Student: The target is a phage head-tail joining protein from Rhodobacterales.

Target sequence: MSFTIDELRLLKAAYASGVLEVRYDGKVTRYDDGPALLRRIRVVEAELAKEAGQDEPSSLRVTYVGFDRA

Starting nanobody: QVQLVESGGGLVQPGGSLRLSCAASGFTDSIYEMAWFRQAPGKEREGVSWLKIADGSTTYVDSVKDRFTISRHNANNTVYLQMNMLKPEDTAIYYCAAAVILTRGGRRSLEIYWGQGTQVTVSS

Predicted structure:
């Protein structure tokens, strides 16, 4: 499952504002503290970087290329 | 409740320009960020441009960079999308969106609100 850039931006907005609950497209996510939210942000960033390097998931021999975008 | 109303869509020839408007009403002091999204037929909705309310900073996806400009006029929470050098691939329904911080059940929550969309068609 892919993440969206608007989901990432919403998580970052919550983190910057000290908000630990995010509501997006009918989904509600709550975090215990700032570090937990930040860990989620890092996961989503990593997944989006992988998707930018992958054009078509159904043809993904290339899905394992170890893309690490800093 | 934040309510968003878009306007300014229409039919335009390639190379032409359109200016979209989004008027926000309701709890507008709680808006963190305003944005434009678009959805072409048969495609997923994609973000186009964002404007943070606090500092006015803007972000664009690469495909519209240098052609589209998001801006905010005065303190009335109206945002605009100036679209220049339009191409057929810019054809889509354009949605205004707002990221809003609200209190729900005694806790602060961040939530996105959507307008109803305005059609932009770029065709000969």
């Amino acid at each position: 499952m892919s993440f969206t850039i608007d989901e990432l931006r919403l998580l970052k907005a919550a983190y910057a504002s000290g908000v630990l609950e995010v509501r997006y497209d009918g989904k509600v996510t709550r975090y215990d503290d700032g570090p937990a939210l930040l860990r989620r942000i890092r996961v989503v960033e990593a997944e989006l970087a992988k998707e930018a390097g992958q054009d078509e998931p159904s043809s993904l021999r290339v899905t394992y290329v170890g893309f690490d975008r800093a | 409740q934040v309510q968003l109303v878009e306007s300014g869509g229409g039919l335009v020839q390639p190379g032409g320009s359109l200016r979209l408007s989004c008027a926000a009403s309701g709890f507008t002091d709680s808006i963190y960020e305003m944005a434009w999204f678009r959805q072409a037929p048969g495609k997923e909705r994609e973000g186009v441009s964002w404007l943070k309310i606090a500092d006015g900073s803007t972000t664009y996806v690469d495909s519209v960079k240098d052609r589209f400009t998001i801006s905010r006029h005065n303190a009335n929470n109206t945002v605009y999308l100036q679209m220049n050098m339009l191409k057929p691939e810019d054809t889509a329904i354009y949605y205004c969106a707002a990221a809003v911080i609200l209190t729900r059940g005694g806790r602060r929550s961040l939530e996105i609100y959507w307008g109803q969309g305005t059609q932009v068609t770029v065709s000969s």

Tutor: All structures and outcomes here are a model's predictions, plausible but unverified by measurement.

Student: What does R108F do, numbering sequentially along each chain?

Tutor: It is far inferior by the score. The binder's Arg108, in CDR3, hydrogen-bonds to the backbone of target Ser17 and rests against Val19. Phenylalanine cannot make that bond, which may be why no reliable pose emerges. The starting design remains the template, our best so far.

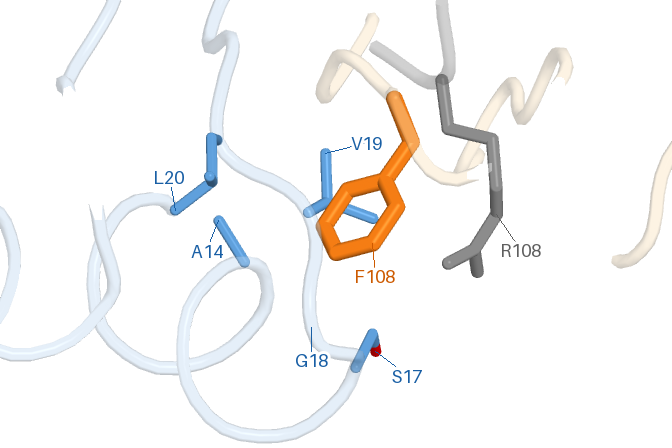
R108F overlaid on the template's pose near Ser17 and Val19, with the old side chain gray, the new one orange and target residues blue. Each close-up shows one of several predicted models, with close polar atoms joined by dashes; the text follows the consensus of the predictions, so the two can differ.

Student: And A99L+L110D?

Tutor: The score rates this pair far inferior, and its placement is uncertain. In CDR3, Ala99 grazes target Leu10, while Leu110 lies against Leu10, Ala13 and Ala14 and pairs its backbone with Glu21 and Arg23. Burying aspartate on that nonpolar patch could be costly, but the two substitutions cannot be separated.

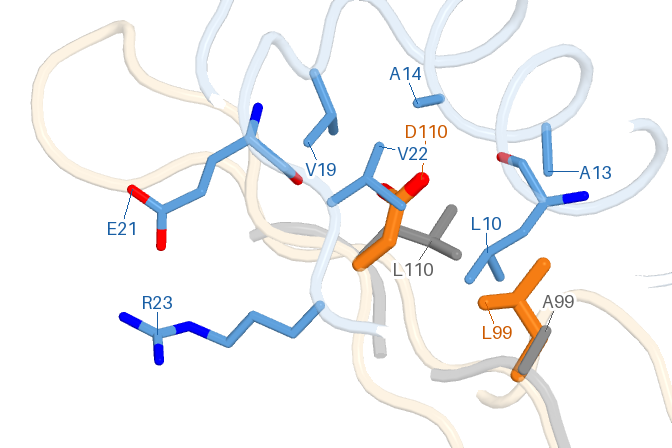
A99L+L110D overlaid on the template's pose near target Leu10, Ala13 and Ala14.

Student: How does R108G fare?

Tutor: It is inferior to the template. Glycine gives up the bond to target Ser17 and only brushes Val19, Leu20 and Glu21. The binder shifts, and although its Ile101 reaches Ser17, its Ser109 loses hydrogen bonds to Glu21 and Arg23. Arginine seems to help position the surrounding loop.

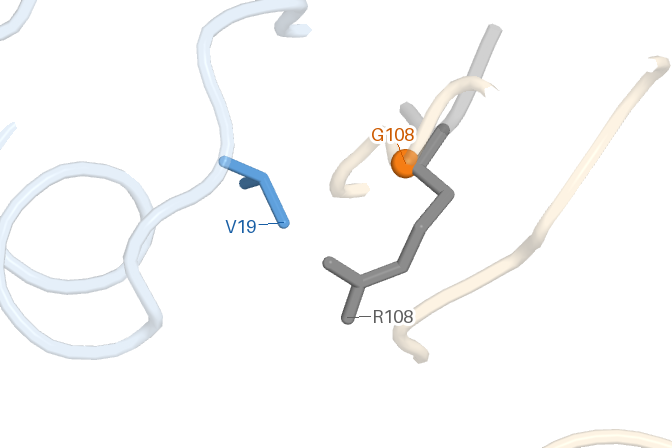
R108G beside target Val19, with the old binder overlaid on the new pose.

Student: What about R108S?

Tutor: Also inferior by the score. Serine can donate a hydrogen bond but is probably too short to replace arginine's, and it merely skims target Val19 and Glu21. As the pose moves, the binder's Ile101 leaves Val19, Arg104 stops packing against Arg23, and Ser109 loses its bond to Glu21.

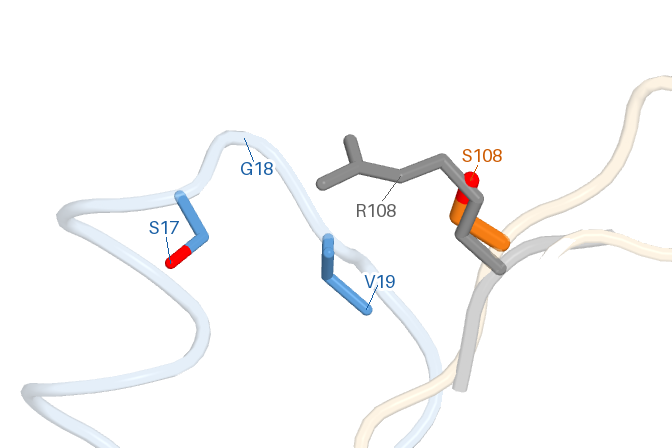
R108S near target Ser17, Gly18 and Val19.

Student: What comes of R107Y+E111Y?

Tutor: A far inferior design, which the model cannot place with confidence. In the template's CDR3, Arg107 forms a salt bridge with target Glu21, despite the like charge of Arg30 nearby, and Glu111 lies against Arg23. Tyrosines remove both complementary charges, and either loss could matter.

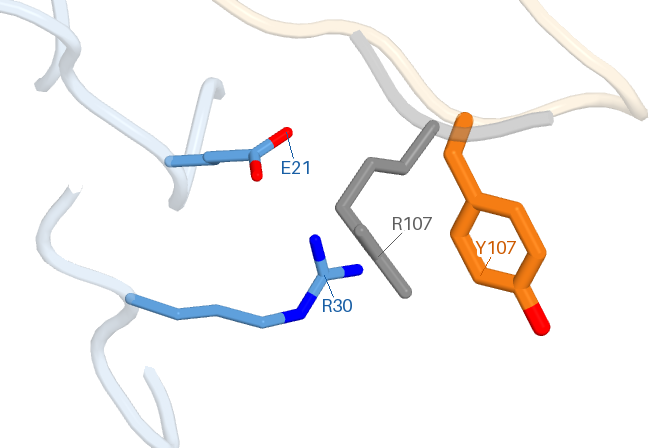
R107Y beside target Glu21 and Arg30.

Student: How does L110Y compare?

Tutor: By the score it is far inferior, with no dependable pose. Leucine sits against target Leu10, Ala13 and Ala14 while its backbone is held to the neighboring strand. That probably leaves too little room for an aromatic ring.

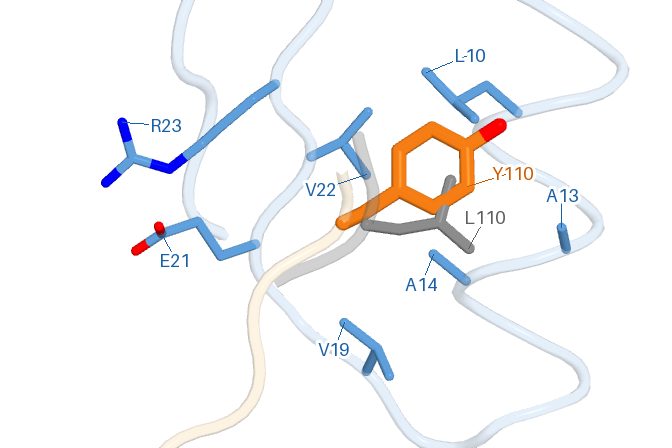
L110Y overlaid on the template's pose among target Leu10, Ala13, Ala14 and Val22.

Student: And L110K?

Tutor: Lysine is far inferior too, and leaves the binder without a settled position. It is more flexible than tyrosine, but would bring a long, charged side chain into the same nonpolar space.

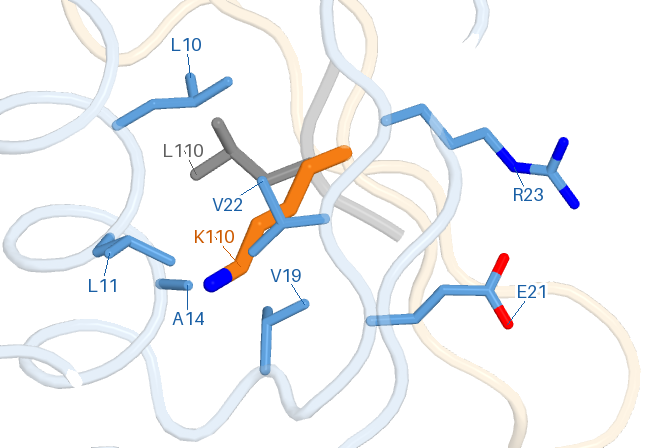
L110K overlaid on the template's pose near target Leu10, Ala14 and Val22.

Student: What happens with T28I+A99V?

Tutor: This pair is superior by the score and becomes the template. Val99 packs against target Leu10, which alanine hardly reached. The pose adjusts, and the backbone of framework Gly47 gains a hydrogen bond to target Asp6. Position 28, in CDR1, makes no lasting target contact before or after. Valine's hydrophobic packing is the more visible explanation, but neither substitution is tested alone.

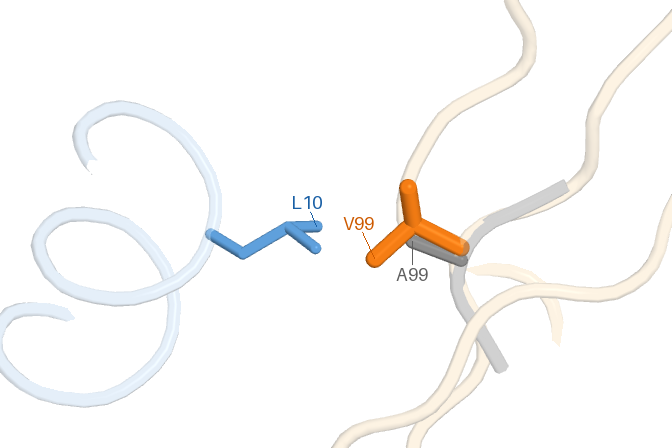
A99V beside target Leu10, with the old binder overlaid on the new pose.

Student: How does S109W+L110Y do?

Tutor: It ranks far inferior to the new template and yields no trustworthy pose. Tryptophan removes the serine hydroxyl at a position that hydrogen-bonds to target Glu21. Since L110Y alone already costs the starting design heavily, this says little about tryptophan itself.

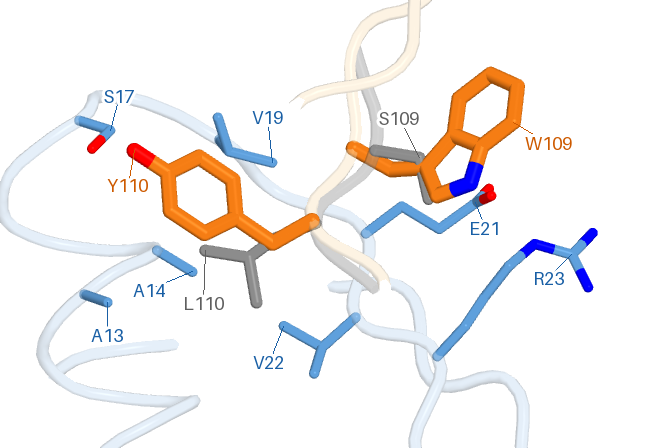
S109W+L110Y overlaid on the template's pose near target Val19, Glu21 and Arg23.

Student: And L110G?

Tutor: The score rates it far superior, so it becomes the template. Glycine gives up leucine's packing against target Leu10, Ala13 and Ala14 but keeps the backbone bonds to Glu21 and Arg23. The binder shifts: framework Arg45 regains a salt bridge to Asp6, CDR2 Trp50 meets Ile5, and Ile101 meets Ser17, while Gly47 loses its bond to Asp6. I infer that the backbone pairing is what matters here, and that removing the side chain lets the rest of the binder settle better.

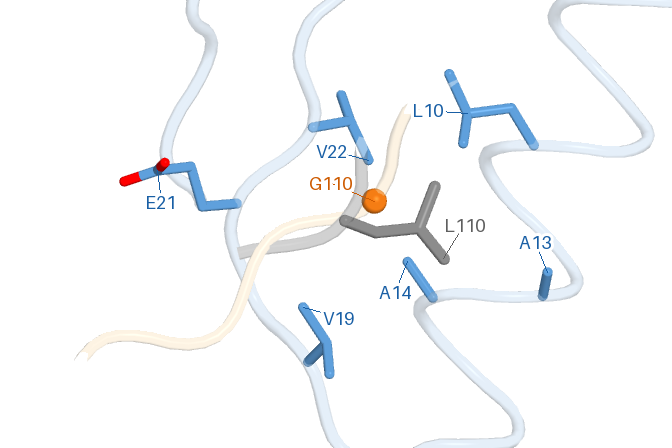
L110G among target Leu10, Ala13, Ala14 and Glu21.

Student: What does R108V+G110H give?

Tutor: A far inferior result, with no convincing placement. Valine cannot reproduce Arg108's bond to target Ser17, and histidine puts a ring where glycine has no side chain. Earlier steps make both suspect.

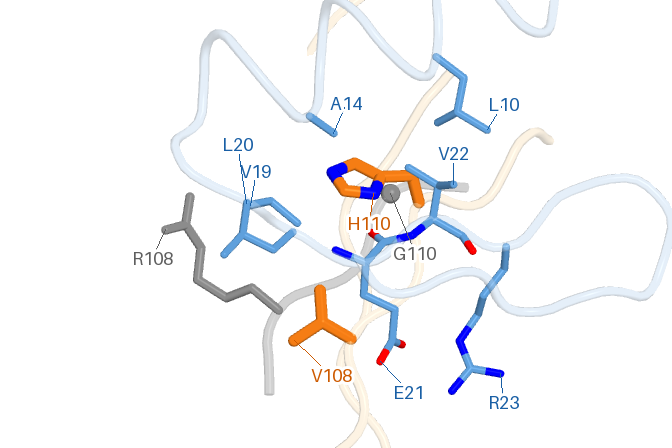
R108V+G110H overlaid on the template's pose near target Ala14, Val19 and Glu21.

Student: How about E33Q+G110I?

Tutor: Far inferior by the score. In CDR1, neutral Gln33 loses glutamate's salt bridge to target Arg9 and makes no steady contact. Ile110 keeps the backbone pairing and packs against Leu10, Ala13, Ala14, Val19 and Val22, yet the Arg45, Trp50 and Ile101 contacts gained with glycine disappear. Either substitution may be responsible, but extra local packing does not guarantee a better design.

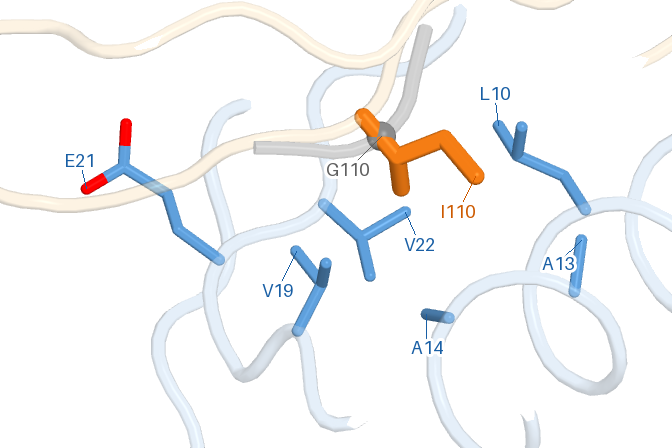
G110I among target Leu10, Ala13, Ala14, Val19 and Val22.

Student: What is the effect of I112H?

Tutor: The design becomes far inferior, and its pose is unresolved. Ile112, late in CDR3, rests against target Tyr24. Histidine is flatter and more polar, so it presumably makes a poor replacement for that hydrophobic contact.

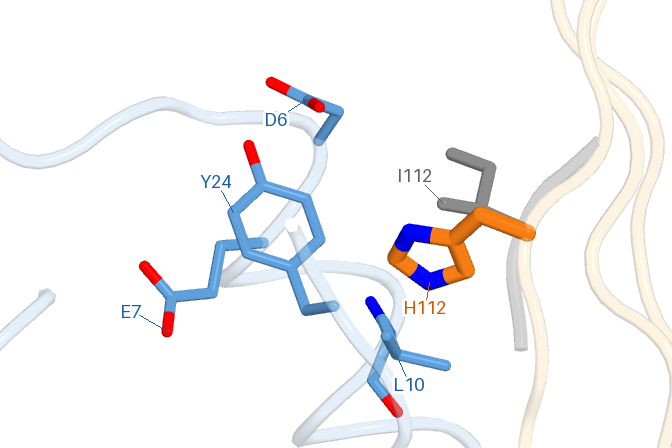
I112H overlaid on the template's pose near target Asp6, Leu10 and Tyr24.

Student: And I112D?

Tutor: Aspartate likewise scores as far inferior, without a reliable pose. It removes the nonpolar surface offered to target Tyr24 and would put a negative charge near Asp6.

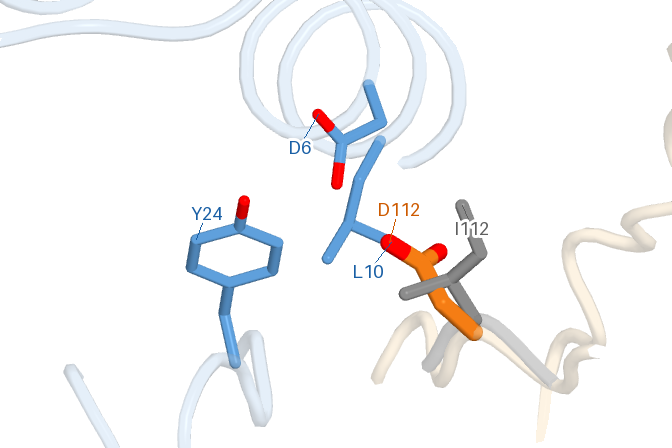
I112D overlaid on the template's pose near target Asp6, Leu10 and Tyr24.

Student: What does I112P do?

Tutor: It too is far inferior, with no firm placement. Proline is nonpolar, but it has less reach and constrains the backbone close to the strand pairing. Together, the three variants suggest that target Tyr24 needs isoleucine's shape as well as its hydrophobicity.

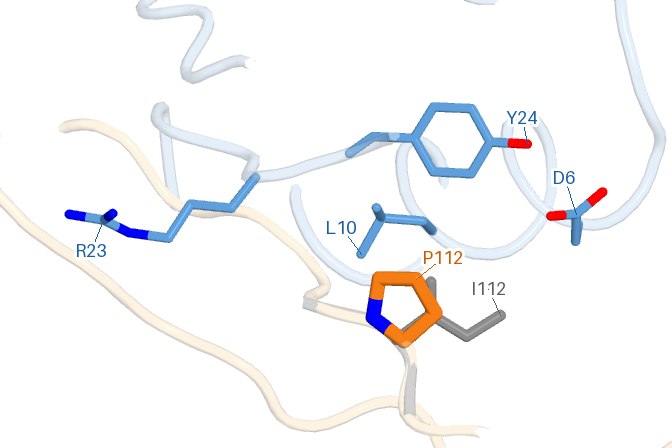
I112P overlaid on the template's pose near target Arg23 and Tyr24.

Student: How does Y32F+R108W fare?

Tutor: The score puts it far inferior, and the model cannot settle on a pose. Tyr32, in CDR1, lies against target Ala13 and Ala16, and phenylalanine keeps its ring but drops the hydroxyl. Tryptophan replaces the arginine that bonds to Ser17. Earlier steps point toward position 108, though Y32F cannot be cleared.

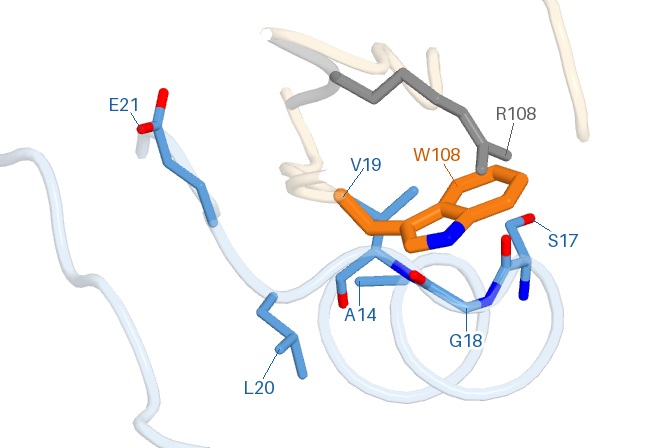
R108W overlaid on the template's pose near target Ser17, Gly18 and Val19.

Student: And E33W?

Tutor: It is far inferior by the score. Tryptophan still lies against target Arg9, but the salt bridge is gone. The result suggests that an aromatic contact cannot replace the opposite charge here.

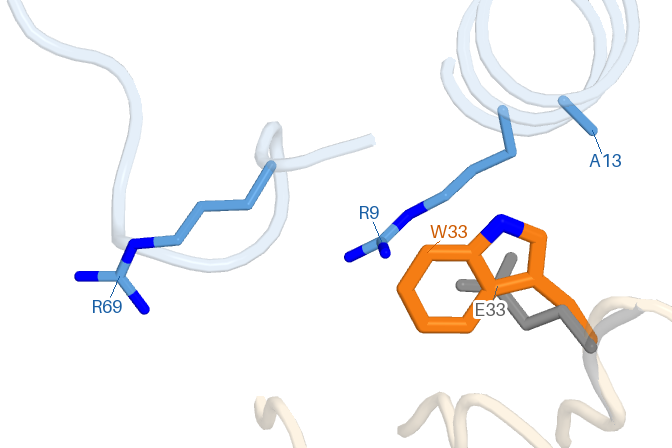
E33W near target Arg9, Ala13 and Arg69, with the old binder overlaid on the new pose.

Student: Which design is best overall?

Tutor: The one carrying T28I+A99V+L110G. It is far superior to the start by the score, and its interface is predicted with confidence.

Final sequence: QVQLVESGGGLVQPGGSLRLSCAASGFIDSIYEMAWFRQAPGKEREGVSWLKIADGSTTYVDSVKDRFTISRHNANNTVYLQMNMLKPEDTAIYYCAAVVILTRGGRRSGEIYWGQGTQVTVSS

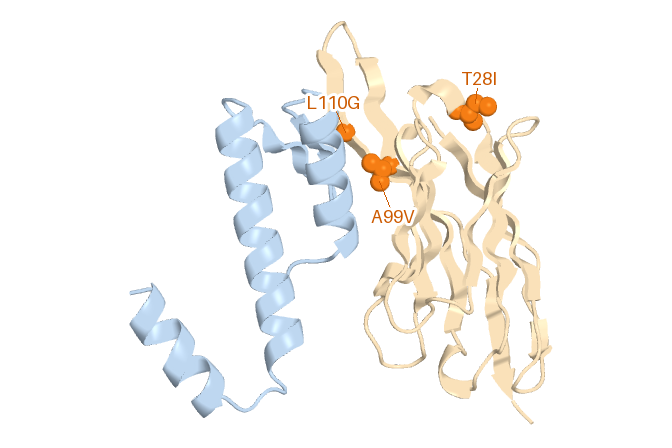
The final complex, with the target pale blue, the binder pale orange and the side chains that differ from the start as orange spheres.

Student: So what does this target want from a binder?

Tutor: The predictions favor a CDR3 that pairs its backbone with target Glu21 and Arg23, with glycine at binder position 110. Nearby, they favor Arg108 reaching the backbone of Ser17 and Ile112 against Tyr24. On the target's helical face, they favor an acid at binder position 33 opposite Arg9 and, less certainly, valine at 99 against Leu10.

The final model also has salt bridges from binder Arg45, Arg107 and Glu111 to target Asp6, Glu21 and Arg23 respectively, a bond from Ser109 to Glu21, and aromatic packing by Tyr32, Phe37, Trp50 and Trp114, though none is tested on its own.

The predictions argue against bulk or charge at binder position 110, polar residues or proline at 112, and trading Arg108 or Glu33 for an uncharged side chain.